# Fitting a minibinder to the helical face of an ASCH domain protein

The chemical problem at this site was a mixed surface: leucine, valine and phenylalanine side chains interspersed with carboxylates, amides and lysines. A binder had to cover the greasy parts without burying polar groups unpaired. The target was an ASCH domain-containing protein from the FCB group, possibly one domain of it, and the binder was a 78-residue minibinder.

Target sequence: MGKKLTLPLKGKWFDMIKSGIKKEEYREINPYWVIRLFPKSERFYIKECCLDGLSKLSTADARLVLQVNIEGFINNSIVDTFDEIVFTKGYPRKNDQSRRLIFQNPRIRIGYGREEWGAEKNRKQFIITWDNED

Starting binder: MDSREKLIKRKKELMELAEGLEEESKDNRFFRRIFRPLKFALRSVEIMIERGYSPEAIDEFLDDAYKVLYIIEKYLKK

Folding the sequences together gives this model.
């Protein structure tokens, strides 16, 4: 059974992904997301190599250090990725498949997203993409 | 010098700065581990070129890496 990442979305963004219009999802670059966007087996390594020492820095300085370092890990294929991504429309009950979208091979990169798809203006974020069946 | 050569030269200059700060920080428990991922990040410039990143995007990444070195230096001098 493959490693699965589950992300709840506001209905607007969920519907845009379901229709095929929105092809990327975004998350802020911070300690919370850096440990959640990669499989649990990577958490100790990420904490030790990318998060250790950041507590002495301001939030803005720590974000920039984290951004540069995790992009290096991604570019050099140092960290594993999930096999599946599941988007939910809000927080549905487990058996409610109408509020779930399942895609294969999610990928993470650092960059600028599209504001019309929910990205922050002028700020690098985690960009999540996936394989489509179209 | 073409833009690819300029980017690689700039990356090498930043790597030298990182190695110097790494030596200055070897007794600082909060920063001694930060340089390994930073050096990995700097080595990714050639990977970014191969993947078709624009020279402007790579320069921006290097600007960010330079800012990280400045941040580290600032905190080491406190």

All structures and binding changes here were computed, and none was checked by measurement. Substitutions always refer to the binder, and the starting design was the initial running best.

## The loop and helices 2 and 3

The first design combined F30L, P37A and V68I. Loop residue Phe30 had touched target Lys56, Pro37 in helix 2 target Asn69 and Phe73, and Val68 in helix 3 target Leu64, Val65 and Val68. All told, the variant was predicted to bind about as well, and was not kept. Leu30 and Ile68 retained much of the old packing, suggesting room for similar hydrophobes, though Ala37 made little contact.

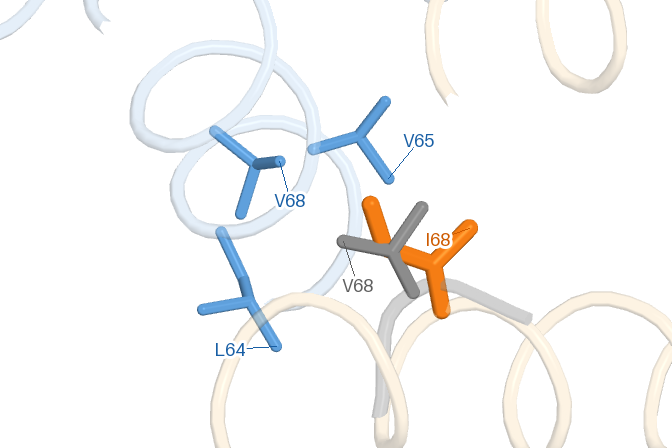
V68I beside target Leu64, Val65 and Val68, with the old side chain gray, the new one orange and target residues blue. Each close-up shows one of several predicted models, with close polar atoms joined by dashes; the text counts only contacts that most of the models share.

Next came F31W, A41N and R51H. Phe31 had rested on target Leu57 and Ala41 on target Val68, while Arg51 hydrogen-bonded to target Asn75. Predicted affinity, set against the running best, came out behind. Asn41 found the backbone of target Asn69, but Trp31 only grazed its partner and the shorter His51 lost contact, perhaps outweighing that bond.

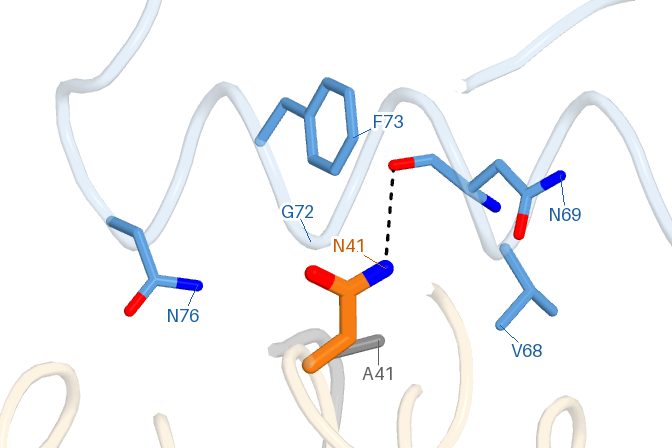
A41N with target Val68, Asn69, Gly72, Phe73 and Asn76.

I34T, D64N and I71V followed. Ile34 had touched target Val65, and Ile71 target Leu57 and Asp61; Asp64 had bonded to target Gln67 and Lys124. The computed outcome was a wash. Thr34 met target Gly53, Val71 kept only Asp61, and Asn64 lost those polar links. Binder Glu60 picked up the Lys124 salt bridge, possibly compensating.

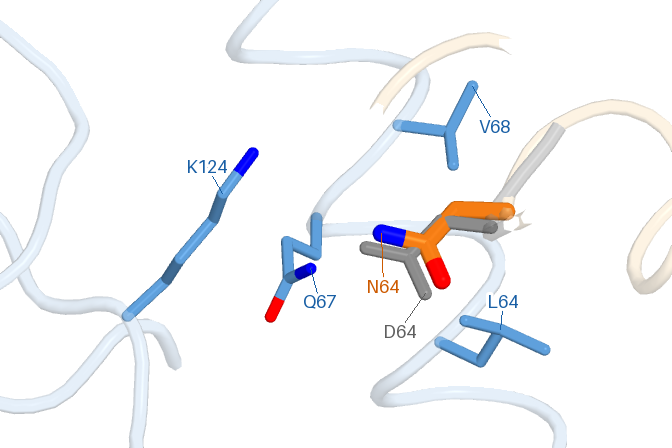
D64N with target Leu64, Gln67, Val68 and Lys124.

Another design carried R33L, M48E and E60G. Arg33 had formed salt bridges with target Glu48 and Asp52, Met48 had brushed target Glu71 and Asn75, and Glu60 had engaged target Tyr112 and Lys124. It was predicted to bind far more weakly. The binder shifted, Leu33 met target Cys49, and Gly60 touched nothing steadily. Binder Glu48 paired with Lys124 but approached Glu71, so repulsion may have compounded the lost bonds.

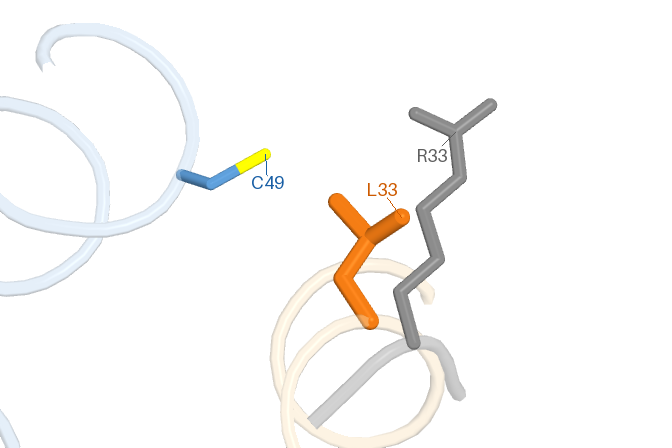
R33L near target Cys49, with the old binder laid onto the new pose.

A41V, I47T and Y75K altered the alanine facing target Val68, an isoleucine against target Asn76, and a tyrosine that lay on target Leu57 and hydrogen-bonded to Ser58 and Asp61. Modelled affinity fell behind the running best. Val41 touched more of the target, but Thr47 withdrew and Lys75 kept only Leu57. Binder Phe40 also lost its backbone bond to Asn76, hinting at a disturbed helix 2.

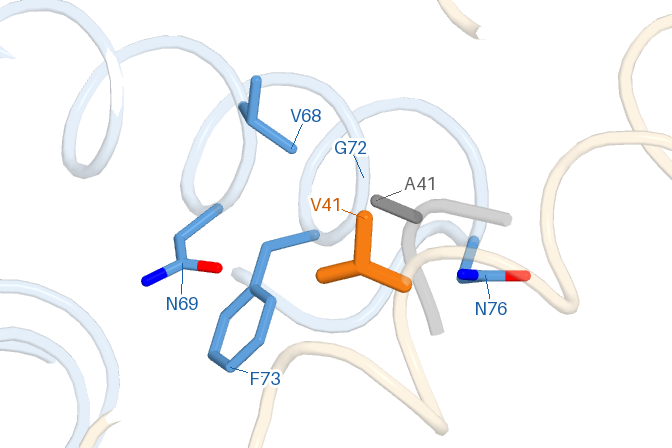
A41V with target Val68, Asn69, Gly72, Phe73 and Asn76.

D64N with Y75F changed the groups bonding to target Gln67 and Lys124, and to target Ser58 and Asp61. The predicted result was a wash, leaving the running best unchanged. Those bonds vanished, but Phe75 lay against target Lys56 and Leu57, and binder Glu60 again paired with Lys124. The ring at 75 seemed to matter more than its hydroxyl.

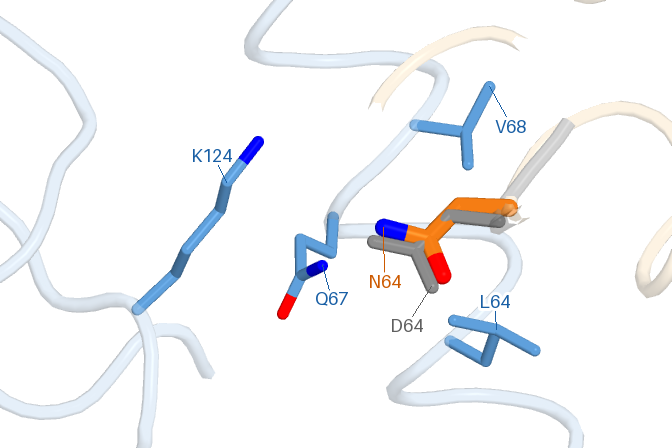
D64N beside target Leu64, Gln67, Val68 and Lys124.

## Around the target's Val68

F61Y and V68N replaced helix 3 residues that both touched target Val68, with Phe61 also reaching target Glu71. This variant was predicted to bind much more weakly. It could not be placed reliably, so its contacts were unknown; adding polar groups against a hydrophobic patch was a plausible cause.

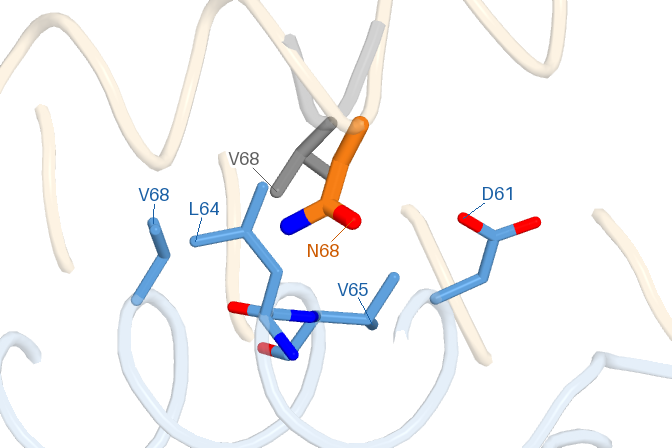
V68N laid onto the earlier design's pose, with target Asp61, Leu64, Val65 and Val68.

I34R and A41E put charges where the binder had touched target Val65 and Val68. Computed affinity came out behind. Arg34 only skimmed the region around target Glu48 and Asp52, while Glu41 lay against target Val68 and Gly72, probably a poor place for a carboxylate.

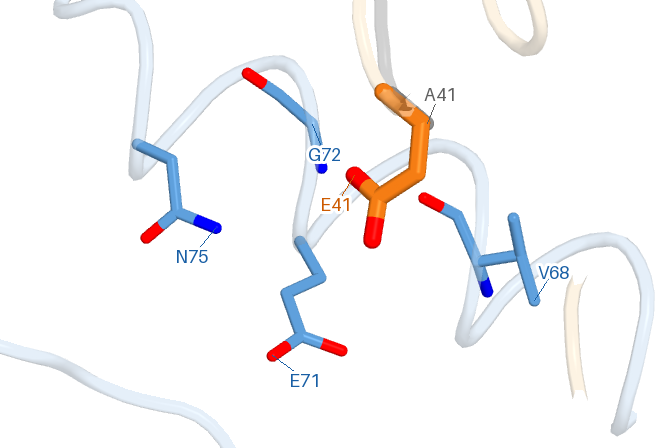
A41E with target Val68, Glu71, Gly72 and Asn75.

L38F and A41Q enlarged Leu38, whose backbone had bonded to target Asn69, and Ala41 over target Val68. The predicted outcome was a loss. Gln41 hydrogen-bonded to target Asn69, Phe73 and Asn76, but Phe38 made little contact and binder Pro37 lost its packing. The added bulk may have displaced the helix.

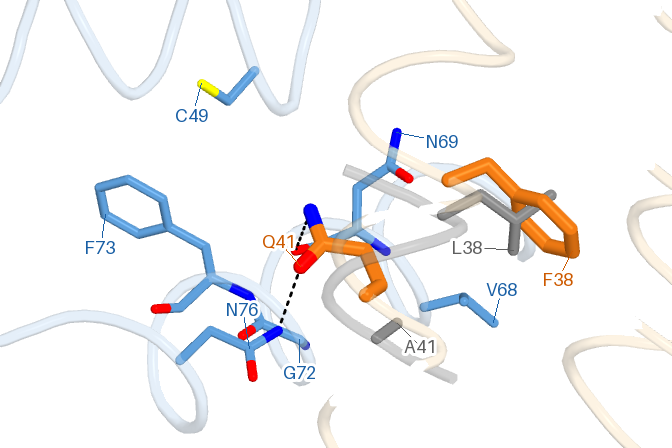
A41Q and L38F with target Cys49, Val68, Asn69, Gly72, Phe73 and Asn76.

A41N returned with E60I, changing the residues against target Val68 and against target Tyr112 and Lys124. Weaker binding was predicted. Asn41 bonded to target Asn76, while Ile60 lost Tyr112 and scarcely reached Lys124. Every replacement of Ala41 had accompanied a loss, suggesting a tight space, though none was tested alone.

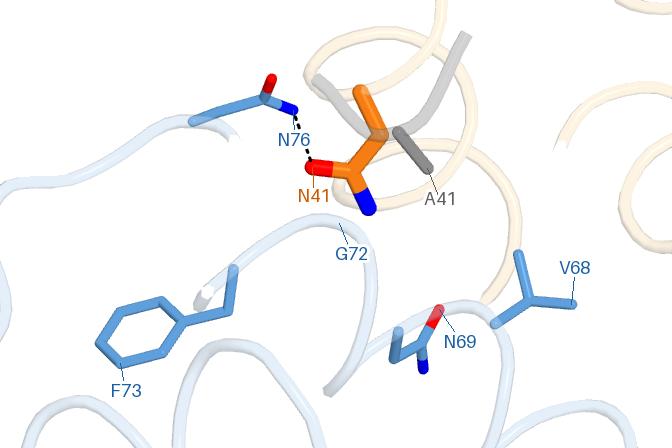
A41N beside target Val68, Asn69, Gly72, Phe73 and Asn76.

## The edges and the binder's loop

S44L, M48H and Y75M replaced a serine hydrogen-bonded to target Asn75, a methionine brushing it, and the tyrosine over target Leu57. Predicted affinity came out far behind. His48 bonded to Asn75, but Leu44 could not, Met75 kept only Leu57, and binder Ala41 and Ile47 lost their packing. Crowding at 44 may have lifted helix 2.

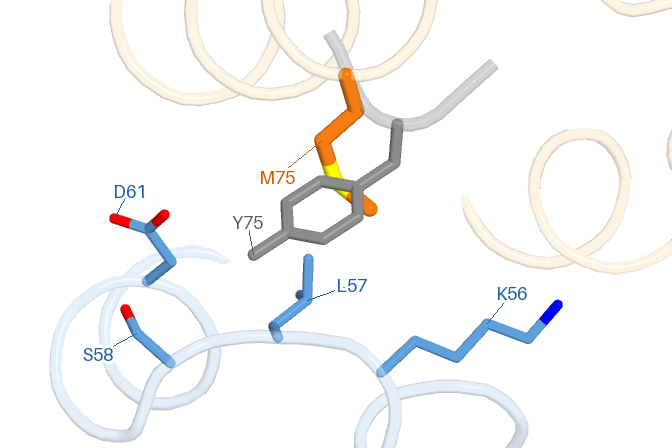
Y75M with target Lys56, Leu57, Ser58 and Asp61.

G20V and F61M changed a helix 1 glycine with no steady target contact and the phenylalanine on target Val68 and Glu71. The computed outcome was a gain, and this became the running best. Val20 stayed off the target, Met61 only brushed target Glu71 and Lys124, and binder Phe40 gained target Gly72. These contacts did not clearly explain the improvement.

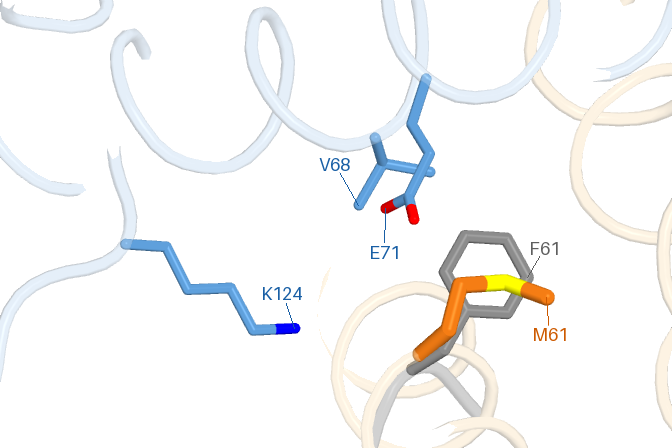
F61M with target Val68, Glu71 and Lys124.

On that background came F30L, R33V and V68I, at residues touching target Lys56, target Glu48 and the target's Leu64, Val65 and Val68 patch, respectively. Far weaker binding was predicted. Leu30 moved to target Gly53, Ile68 kept its packing, and Val33 lost the salt bridge with little in return. Since the other two had been tolerated earlier, R33V was the likeliest cause.

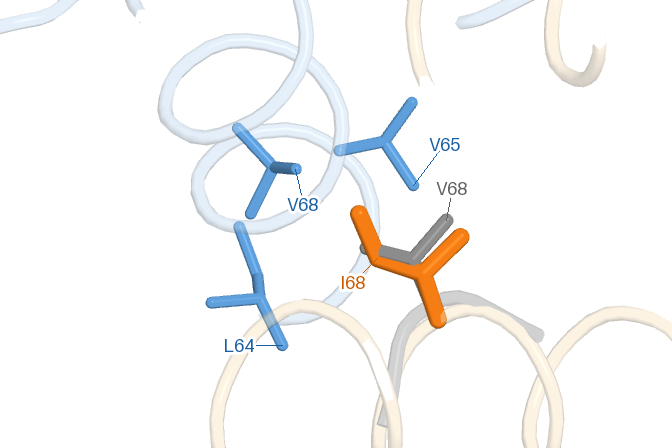
V68I with target Leu64, Val65 and Val68.

R33M, R36V and Y70N replaced the arginine paired with target Glu48, another grazing target Tyr45, and a tyrosine without steady target contact. Modelled affinity came out ahead, and all three were carried forward. Met33 lay along target Glu48, Cys49 and Asp52, bonding to Asp52 through the backbone, while binder Arg32 took over the salt bridge and Phe31 gained target Asp52 and Gly53. Val36 remained marginal and Asn70 stayed clear. A better-seated loop was a plausible reason, though no substitution was isolated.

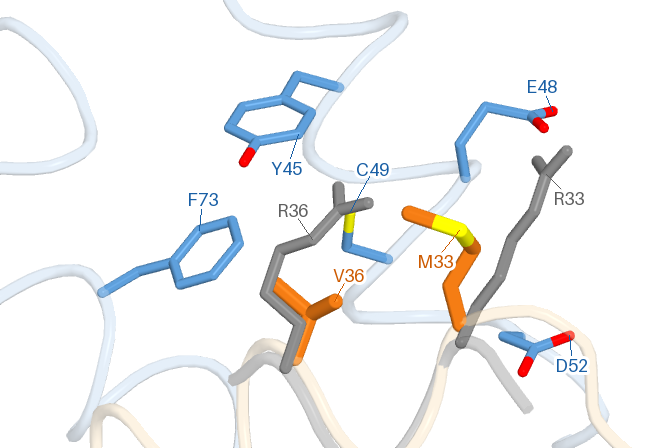
R33M and R36V with target Tyr45, Glu48, Cys49, Asp52 and Phe73.

I34V and M48E altered Ile34, now backbone-bonded to target Asp52, and Met48 near target Glu71 and Asn75. The predicted result was a loss. Val34 bonded to target Asn69 instead, and the loop lost backbone bonds to Asp52. Binder Glu48 hydrogen-bonded to Asn75 but again sat near Glu71, probably unfavorably.

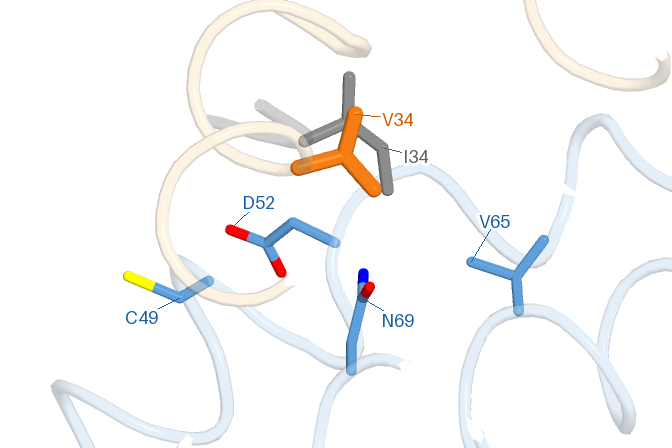
I34V with target Cys49, Asp52, Val65 and Asn69.

I34F, F40L and M48A changed the same two residues plus Phe40, which covered target Gly72, Phe73, Asn76 and Ile78. The variant was predicted to bind far more weakly. Leu40 kept those partners, Ala48 lost contact, and Phe34 touched target Gly53 and Val65. Binder Phe31 and Arg32 lost interactions, suggesting an unseated loop.

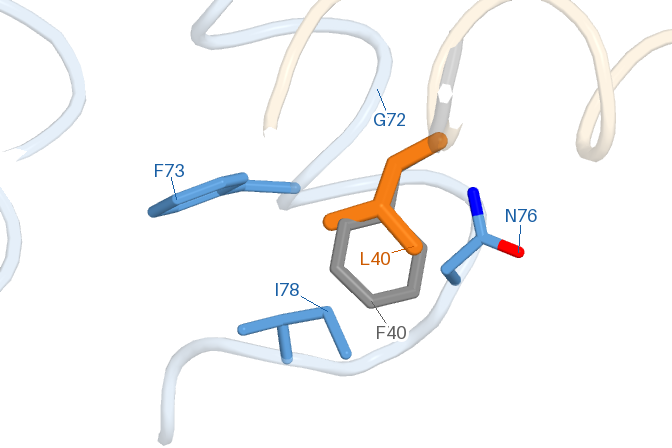
F40L with target Gly72, Phe73, Asn76 and Ile78.

K67Y and V68W introduced aromatics where Lys67 had touched target Leu64 and binder Val68 had filled the adjoining patch. Computed affinity fell far behind. No reliable placement emerged, though tryptophan was plausibly too large for a spot that accepted valine and isoleucine.

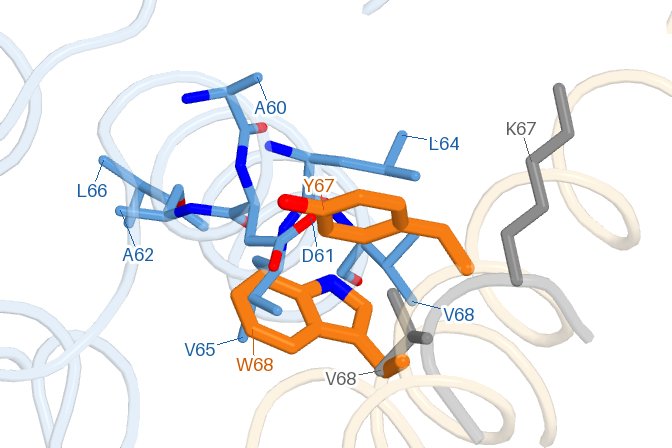
V68W and K67Y laid onto the earlier design's pose, with target Asp61, Leu64, Val65 and Val68 among the residues drawn.

M33L and S44R replaced the methionine along target Glu48, Cys49 and Asp52 and the serine now hydrogen-bonded to target Asn76. The predicted outcome was a large loss. Arg44 bonded to the backbone of target Asn75, but Leu33 kept only Glu48, and binder Phe31 and Arg32 lost interactions. Branching at 33 or bulk at 44 could have been responsible.

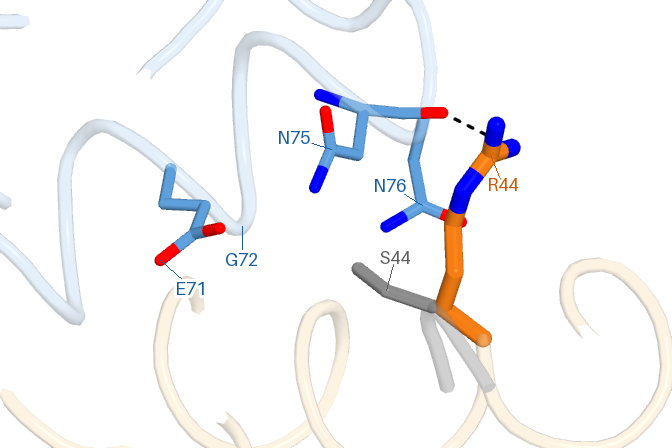
S44R with target Glu71, Gly72, Asn75 and Asn76.

## What the target wants

The best design carried G20V, R33M, R36V, F61M and Y70N. It was predicted to bind far better than the start, with a confidently modelled interface.

Final binder: MDSREKLIKRKKELMELAEVLEEESKDNRFFRMIFVPLKFALRSVEIMIERGYSPEAIDEMLDDAYKVLNIIEKYLKK

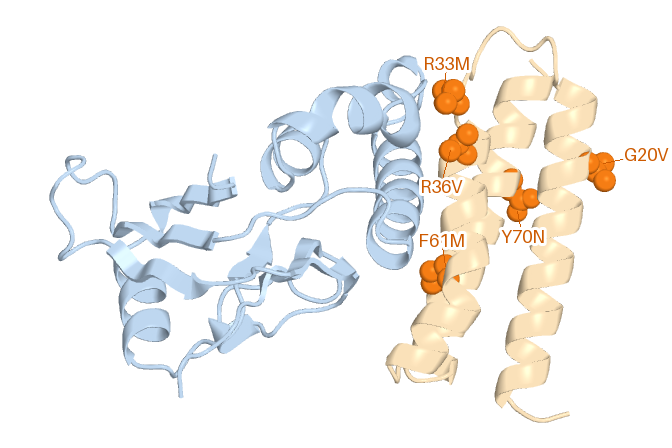
The final complex, target pale blue and binder pale orange, with side chains that differ from the start as orange spheres.

Substitutions came in groups, so these preferences are inferences. In the loop, the predictions favored Phe31, Arg32, Met33 and Ile34 seated against the target's Glu48 to Gly53 stretch, with a long, unbranched side chain at 33. On helix 2, they favored Pro37 and Phe40 over target Phe73, small Ala41 and Ser44, and Arg51 reaching target Asn75. On helix 3, they favored a modest aliphatic at 68 against target Leu64, Val65 and Val68, Glu60 toward target Tyr112 and Lys124, and an aromatic at 75 over target Leu57. Methionine suited 61, and either aspartate or asparagine served at 64.

The predictions argued against leucine or valine at 33, larger residues at 41 or 44, a carboxylate at 48 beside target Glu71, and polar or bulky residues at 68.